# Designing a minibinder for a CHC2 zinc finger protein

The target is a CHC2 zinc finger protein from Desulfuromonadales.

Target sequence: MTGERQEWDQEVSARHAVEKVATDLGLQKEGEHYFCPGCQPLGKGNPELAIKQGRFRCFACGAEGDVVGLVKLARHSDLQGAIAWLEKETGEKS

Starting binder sequence: MIEELIRLLRKMGFSEENARRFFRELDENGGEFFEDWASEFFERDPESFAENQARLLRRFLEAQQ

All structures and binding effects described here are computed predictions, not measurements.

## Binder helices and the target's strands

Problem: How does the starting binder respond to p.Leu26Ala + p.Asn29Arg + p.Phe34Trp + p.Glu40Pro?

Solution: This design ranks better and becomes the baseline. On binder helix 2, Arg29 trades a glancing contact with target Arg55 for a salt bridge to Glu64, although it sits near the like charge of target Arg57. Ala26 keeps the backbone hydrogen bond to that arginine.

On binder helix 3, Trp34 still rests against target Phe59, and Pro40 meets target His33 without the glutamate's hydrogen bond. The unchanged Trp37 now also reaches target Ile51, Arg55 and Phe56. The charge pair and broader packing may explain the gain, but no single change can be credited.

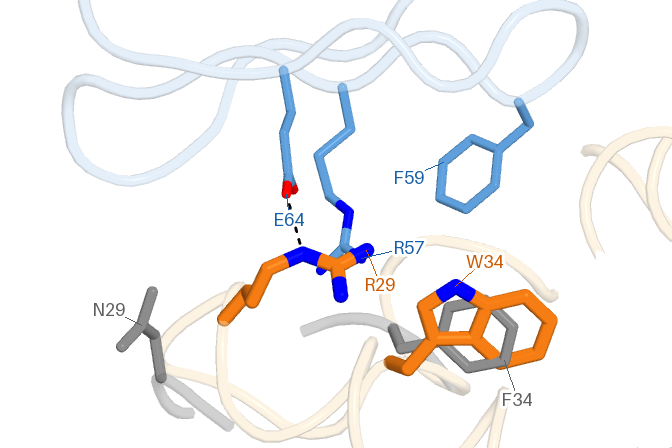
Changes p.Asn29Arg + p.Phe34Trp near target Arg57, Phe59 and Glu64, with the old binder laid onto the new pose; old side chains are gray, new ones orange and target residues blue. In every panel, a dashed line is a polar contact in that particular model; a bond that most other predictions lack is treated as absent in the text.

Problem: What does p.Ala26Gln + p.Arg29Pro + p.Glu32Arg + p.Pro40Trp do?

Solution: It is predicted to impair binding, so the baseline stays. Binder Pro29 loses the salt bridge to target Glu64 and may distort helix 2. In the binder's loop, Arg32 gives up target Gln53, while Trp37 slips off target Ala50 and Ile51. Trp40 still meets target His33, and new contacts, including a hydrogen bond from Gln26 to target Arg57, apparently fail to compensate.

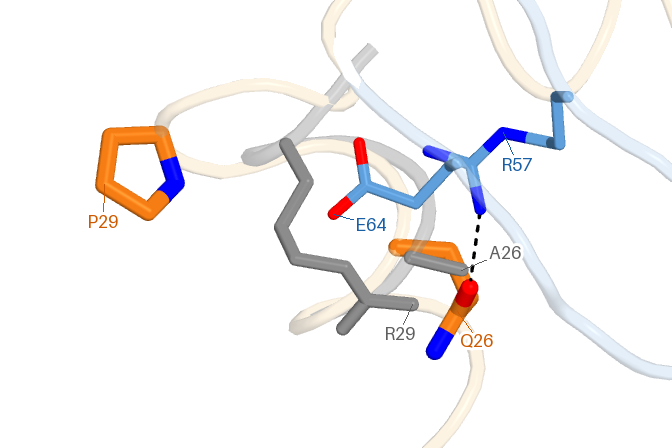
Changes p.Arg29Pro + p.Ala26Gln beside target Arg57 and Glu64.

Problem: How does p.Arg29Glu + p.Phe41Leu + p.Arg44Lys + p.Asn52His fare?

Solution: It ranks far worse, and its placement on the target is uncertain. In the baseline, binder Phe41 lies against target His33, Glu48, Ala50 and Phe59, Arg44 pairs with target Glu48, and Asn52 touches target Ala60. Removing the aromatic ring and putting a negative charge near target Glu64 are plausible causes, though neither is isolated.

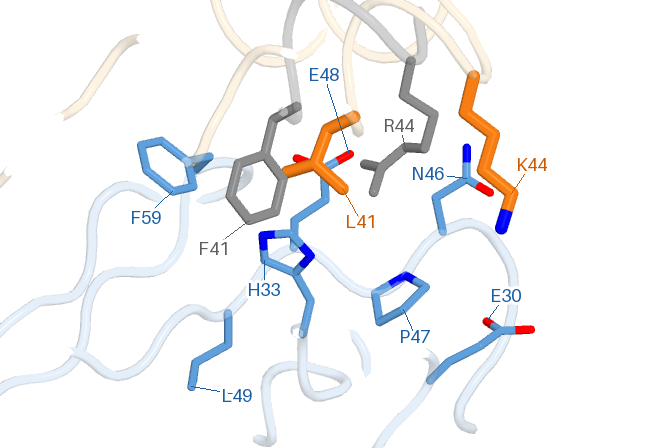
Changes p.Phe41Leu + p.Arg44Lys near target His33, Asn46, Pro47, Glu48 and Phe59.

Problem: What follows from p.Ala38Trp + p.Pro40Asn + p.Phe41His + p.Gln53Leu?

Solution: Predicted binding is greatly impaired, with no reliable bound arrangement. Binder Ala38 and Phe41 previously sit against target Phe59, where tryptophan may crowd and histidine offers less hydrophobic surface. Leucine also cannot supply the side-chain hydrogen bond from binder Gln53 to that residue's backbone. Whether Asn40 still meets target His33 is unknown.

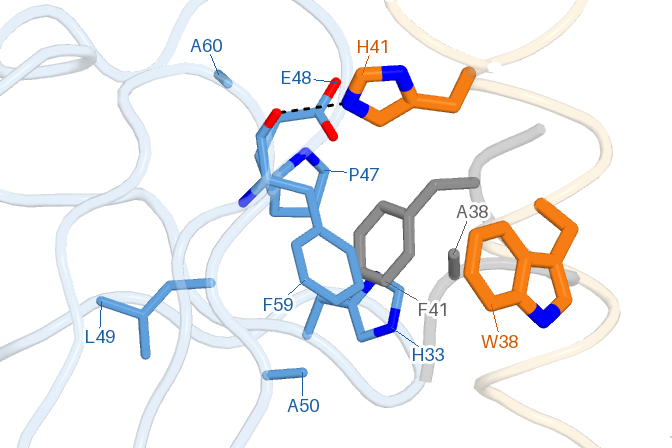
Changes p.Phe41His + p.Ala38Trp near target His33, Glu48, Ala50 and Phe59.

## The binder's loop and neighbouring helices

Problem: Where does p.Phe23Ile + p.Glu32Gly + p.Asp36Glu rank?

Solution: It ranks better, and all three changes enter the baseline. Binder position 23 has no lasting target contact before or after, Gly32 drops the packing against target Gln53, and position 36 still only grazes target Lys52. Binder Phe33 settles onto target Arg57 and Phe59 as Ala26 and Trp34 lose their respective contacts there. Arg29 no longer sits close to target Arg57, which might ease repulsion, but the contacts do not clearly explain the gain.

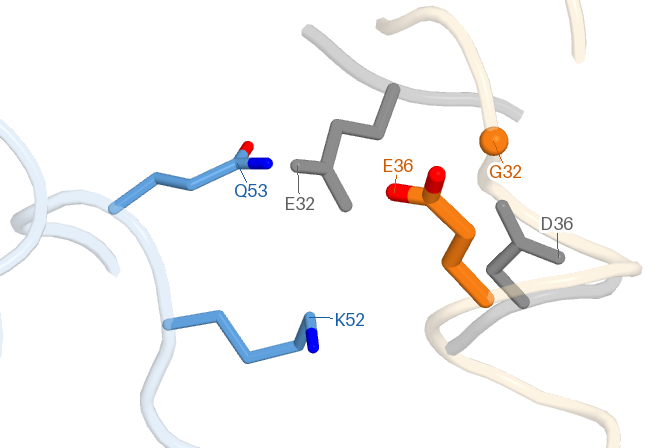
Changes p.Glu32Gly + p.Asp36Glu beside target Lys52 and Gln53.

Problem: What happens with p.Ala38Pro + p.Arg44Leu, both in helix 3?

Solution: The design ranks far worse and cannot be placed with confidence. Baseline Arg44 leans on target Asn46, hydrogen-bonds to the Pro47 backbone and forms a salt bridge with Glu48. Leucine can make neither polar interaction. Proline may also bend the helix where Ala38 meets target Phe59, so either change could be responsible.

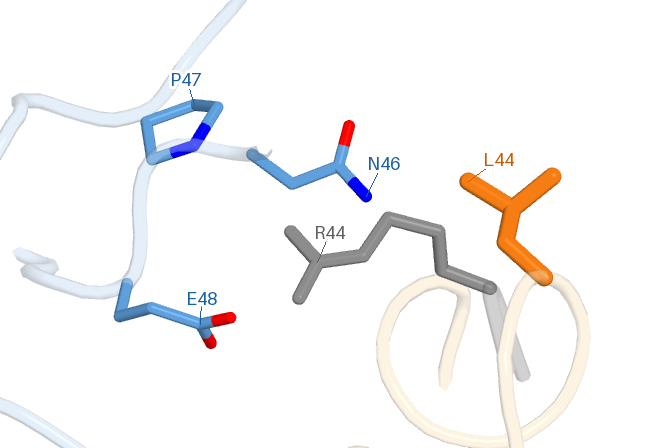
Change p.Arg44Leu, laid onto the earlier pose, with target Asn46, Pro47 and Glu48.

Problem: How does p.Phe33Asn + p.Pro40Lys + p.Phe49Pro compare with the baseline?

Solution: It ranks far worse, leaving the complex ill-defined. The changes remove the rings of binder Phe33 and Phe49, both of which touch target Phe59. Pro49 may additionally disrupt helix 4, since proline lacks the backbone NH used in helical hydrogen bonds. Lys40 replaces a proline that only brushes target His33.

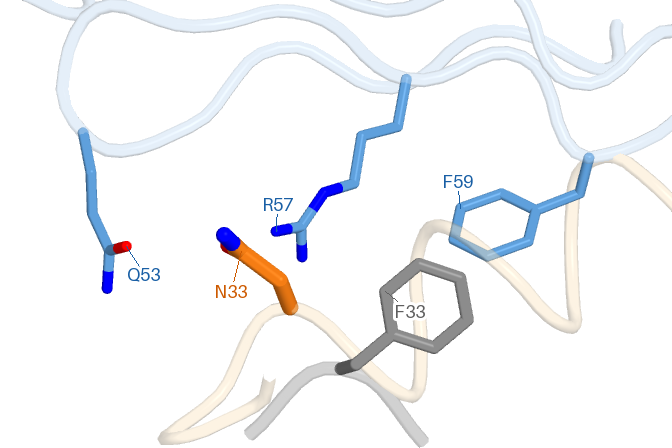
Change p.Phe33Asn, laid onto the earlier pose, with target Gln53, Arg57 and Phe59.

Problem: What is the effect of p.Phe33Thr + p.Arg44Ser?

Solution: The pair is predicted to impair binding. Binder Thr33 lets go of target Arg57 and Phe59, although Trp34 returns to the latter. Ser44, short and uncharged, keeps none of the arginine's interactions with target Asn46, Pro47 and Glu48. This design alone cannot separate the two losses.

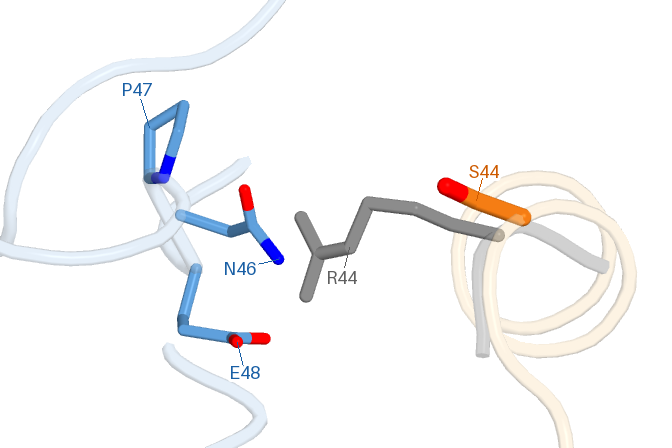
Change p.Arg44Ser beside target Asn46, Pro47 and Glu48.

Problem: What comes of p.Arg29Asn + p.Trp37Phe + p.Phe41Asn + p.Arg55Phe?

Solution: It ranks far worse, with no dependable binding geometry. Baseline Trp37 spreads across target Ala50, Ile51, Lys52, Arg55, Phe56, Arg57 and Phe59, a surface that a smaller ring probably covers less well. The binder also gives up the Phe41 ring and the charge that pairs with target Glu64. Its own Arg55 has only marginal contact with target Ala60 to lose.

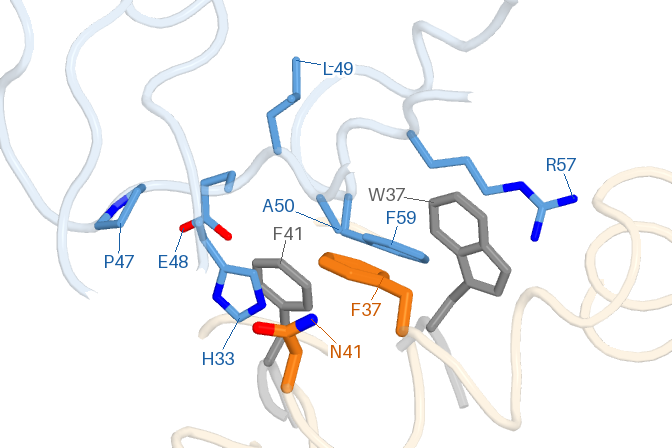
Changes p.Trp37Phe + p.Phe41Asn, laid onto the earlier pose, near target His33, Glu48, Ala50, Arg57 and Phe59.

Problem: How does the binder respond to p.Asp27Glu + p.Phe33Ser?

Solution: Binding is predicted to improve, and both changes join the baseline. The longer Glu27 just reaches target Arg57, while Ser33 gives up the phenylalanine's contacts. Binder Trp34 regains target Phe59, and Ala26 recovers its backbone hydrogen bond to target Arg57, though Arg29 again lies near that positive charge.

Positions 33 and 34 may therefore compete for the same surface. Because Phe33 is dispensable here, losing Arg44 looks the likelier cause of the result with p.Phe33Thr + p.Arg44Ser.

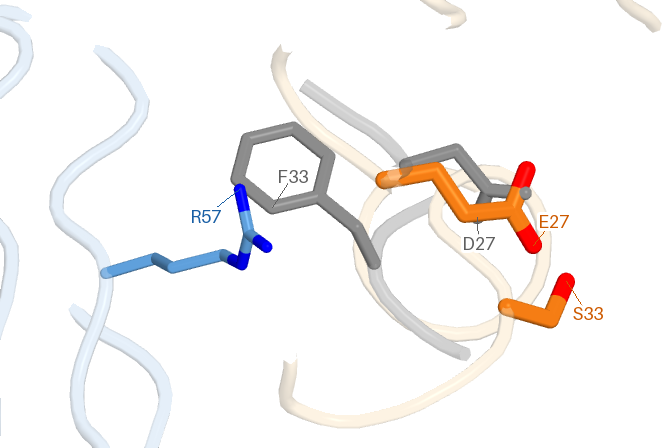
Changes p.Phe33Ser + p.Asp27Glu near target Arg57, with the old binder laid onto the new pose.

## Around target Arg57 and Phe59

Problem: Where does p.Asn18Asp + p.Trp34Phe rank?

Solution: It ranks worse than the baseline. Binder position 18 stays off the target, and Phe34 still meets target Phe59, but binder Gly30 loses its backbone hydrogen bond to target Arg57. The larger tryptophan may help position that loop, although an indirect effect of Asp18 remains possible.

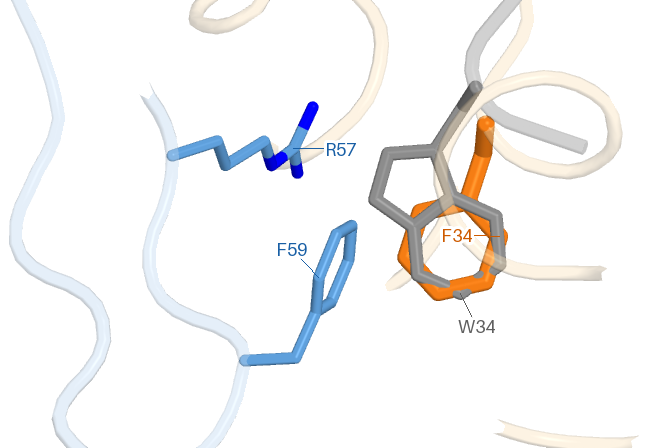
Change p.Trp34Phe beside target Arg57 and Phe59.

Problem: What about p.Glu3Arg + p.Asn18Asp + p.Trp34Phe?

Solution: This design also ranks worse. The charge reversal on binder helix 1 creates no lasting target contact. Phe34 stays against target Phe59, the Gly30 hydrogen bond disappears again, and binder Arg29 loses its packing against target Glu64 while keeping the salt bridge. Asp18 and Phe34 still cannot be judged separately.

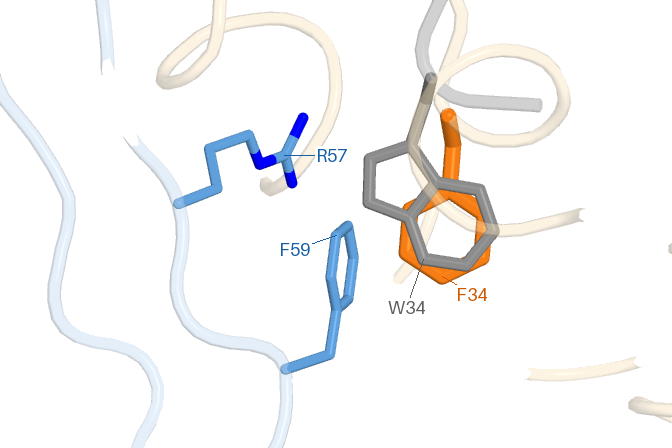
Change p.Trp34Phe in this design, with target Arg57 and Phe59.

Problem: What does p.Glu27Asp + p.Arg29Asn + p.Phe41Leu + p.Phe49Leu do?

Solution: It is predicted to impair binding greatly. Binder Asp27 falls short of target Arg57, and Asn29 only skims target Glu64, without a salt bridge. Both leucines still touch target Phe59, but Leu41 misses target Ala50. The binder's Gly30 hydrogen bond and its Pro40 contact with target His33 also vanish. Lost charge pairing and the removal of flat aromatic surfaces may both contribute.

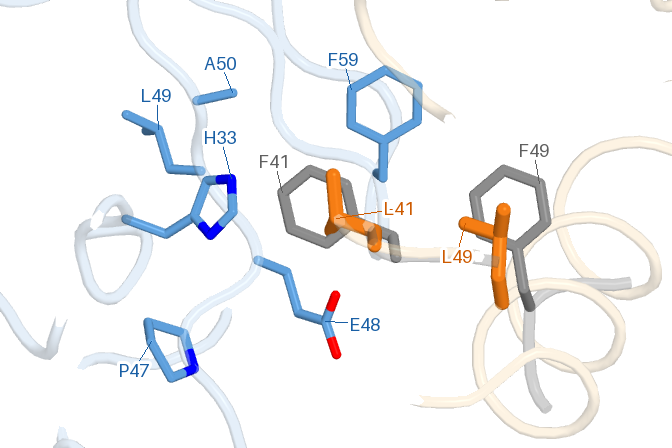
Changes p.Phe41Leu + p.Phe49Leu near target His33, Glu48, Ala50 and Phe59.

Problem: How does p.Ala38Met + p.Leu56Met fare?

Solution: It ranks worse. On binder helix 4, Met56 keeps target Cys61 and Gly62 and adds Phe59 and Ala60. Yet Met38 only grazes target Phe59, where alanine fits closely, and binder Arg44 loses its hydrogen bond to the target Pro47 backbone. Extra bulk at position 38 may nudge helix 3 aside, so wider contact elsewhere need not mean a better fit.

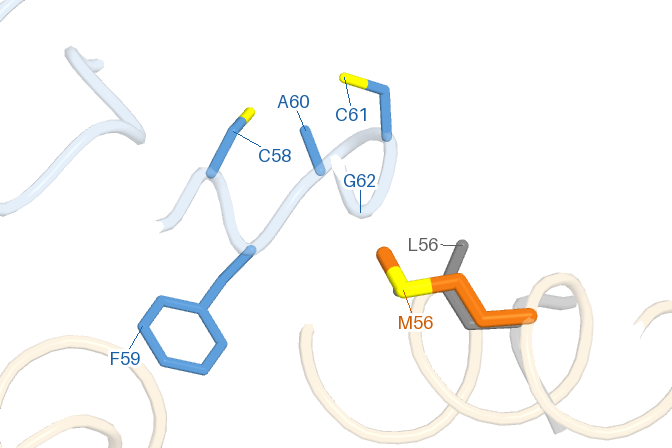
Change p.Leu56Met beside target Cys58, Phe59, Ala60, Cys61 and Gly62.

Problem: What follows from p.Asn18Asp + p.Ile23Phe + p.Arg29Asn + p.Trp34Phe?

Solution: The design ranks far worse. Binder Asn29 exchanges the salt bridge to target Glu64 for a backbone hydrogen bond to target Arg55. Phe34 keeps its contact, Gly30 loses its hydrogen bond, and positions 18 and 23 remain off the target. The drop exceeds that of p.Asn18Asp + p.Trp34Phe, suggesting that the salt bridge matters, though Phe23 could act within the binder.

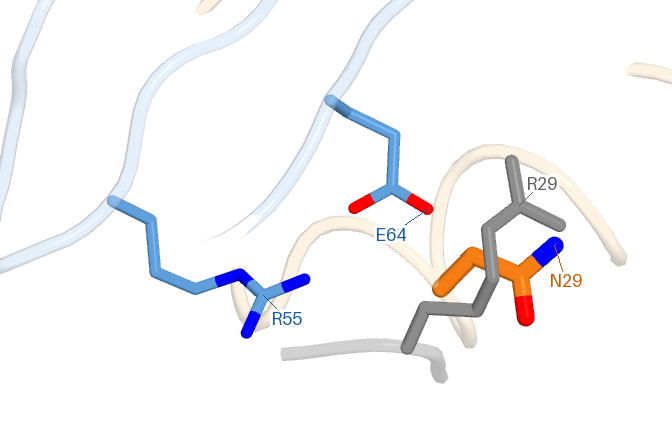
Change p.Arg29Asn beside target Arg55 and Glu64.

Problem: What is the effect of p.Ala26Leu + p.Gly32Phe + p.Trp34Phe + p.Trp37Glu?

Solution: Predicted binding is greatly impaired. Of the tryptophan's broad footprint, binder Glu37 retains only target Phe59, and a charged side chain probably substitutes poorly for a large ring. Phe32 leans on target Lys52 but lacks glycine's backbone hydrogen bond to target Gln53. Leu26 and Phe34 preserve their contacts, while Gly30 again loses its bond to target Arg57.

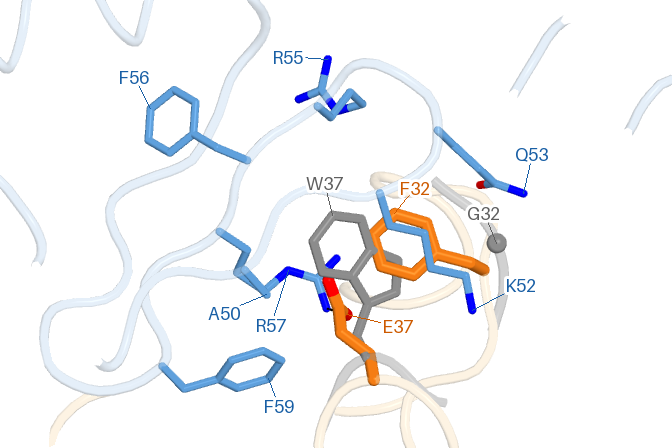
Changes p.Trp37Glu + p.Gly32Phe near target Ala50, Lys52, Gln53, Arg57 and Phe59.

## The whole interface

The best design carries p.Phe23Ile + p.Leu26Ala + p.Asp27Glu + p.Asn29Arg + p.Glu32Gly + p.Phe33Ser + p.Phe34Trp + p.Asp36Glu + p.Glu40Pro. It ranks far better than the start, and its interface is predicted with confidence.

Final binder sequence: MIEELIRLLRKMGFSEENARRFIREAEERGGGSWEEWASPFFERDPESFAENQARLLRRFLEAQQ

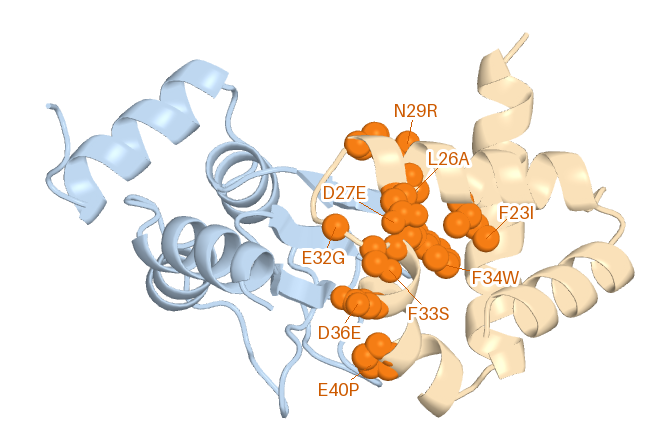
The final complex, with the target pale blue, the binder pale orange and side chains that differ from the start as orange spheres.

Because changes always come in groups, preferences at single positions are inferences. The predictions favor aromatic side chains around target Phe59: binder Trp37 across the strands, with Trp34, Phe41 and Phe49 alongside and a small Ala38 among them. They also favor long, positive side chains at the edges, with Arg29 reaching target Glu64 and Arg44 reaching target Glu48.

In the favored arrangement, binder Ala26 and Gly30 make backbone hydrogen bonds to target Arg57, and Gly32 makes one to target Gln53. On binder helix 4, polar Gln53, Arg55 and Arg59 bond to the target backbone from Phe59 to Cys61, while Asn52 and Leu56 add packing.

The predictions disfavor designs that shrink the central rings or make them polar, remove either salt bridge, or enlarge position 38. Proline is accommodated at position 40, but designs placing it at helical positions 29, 38 or 49 rank worse or far worse.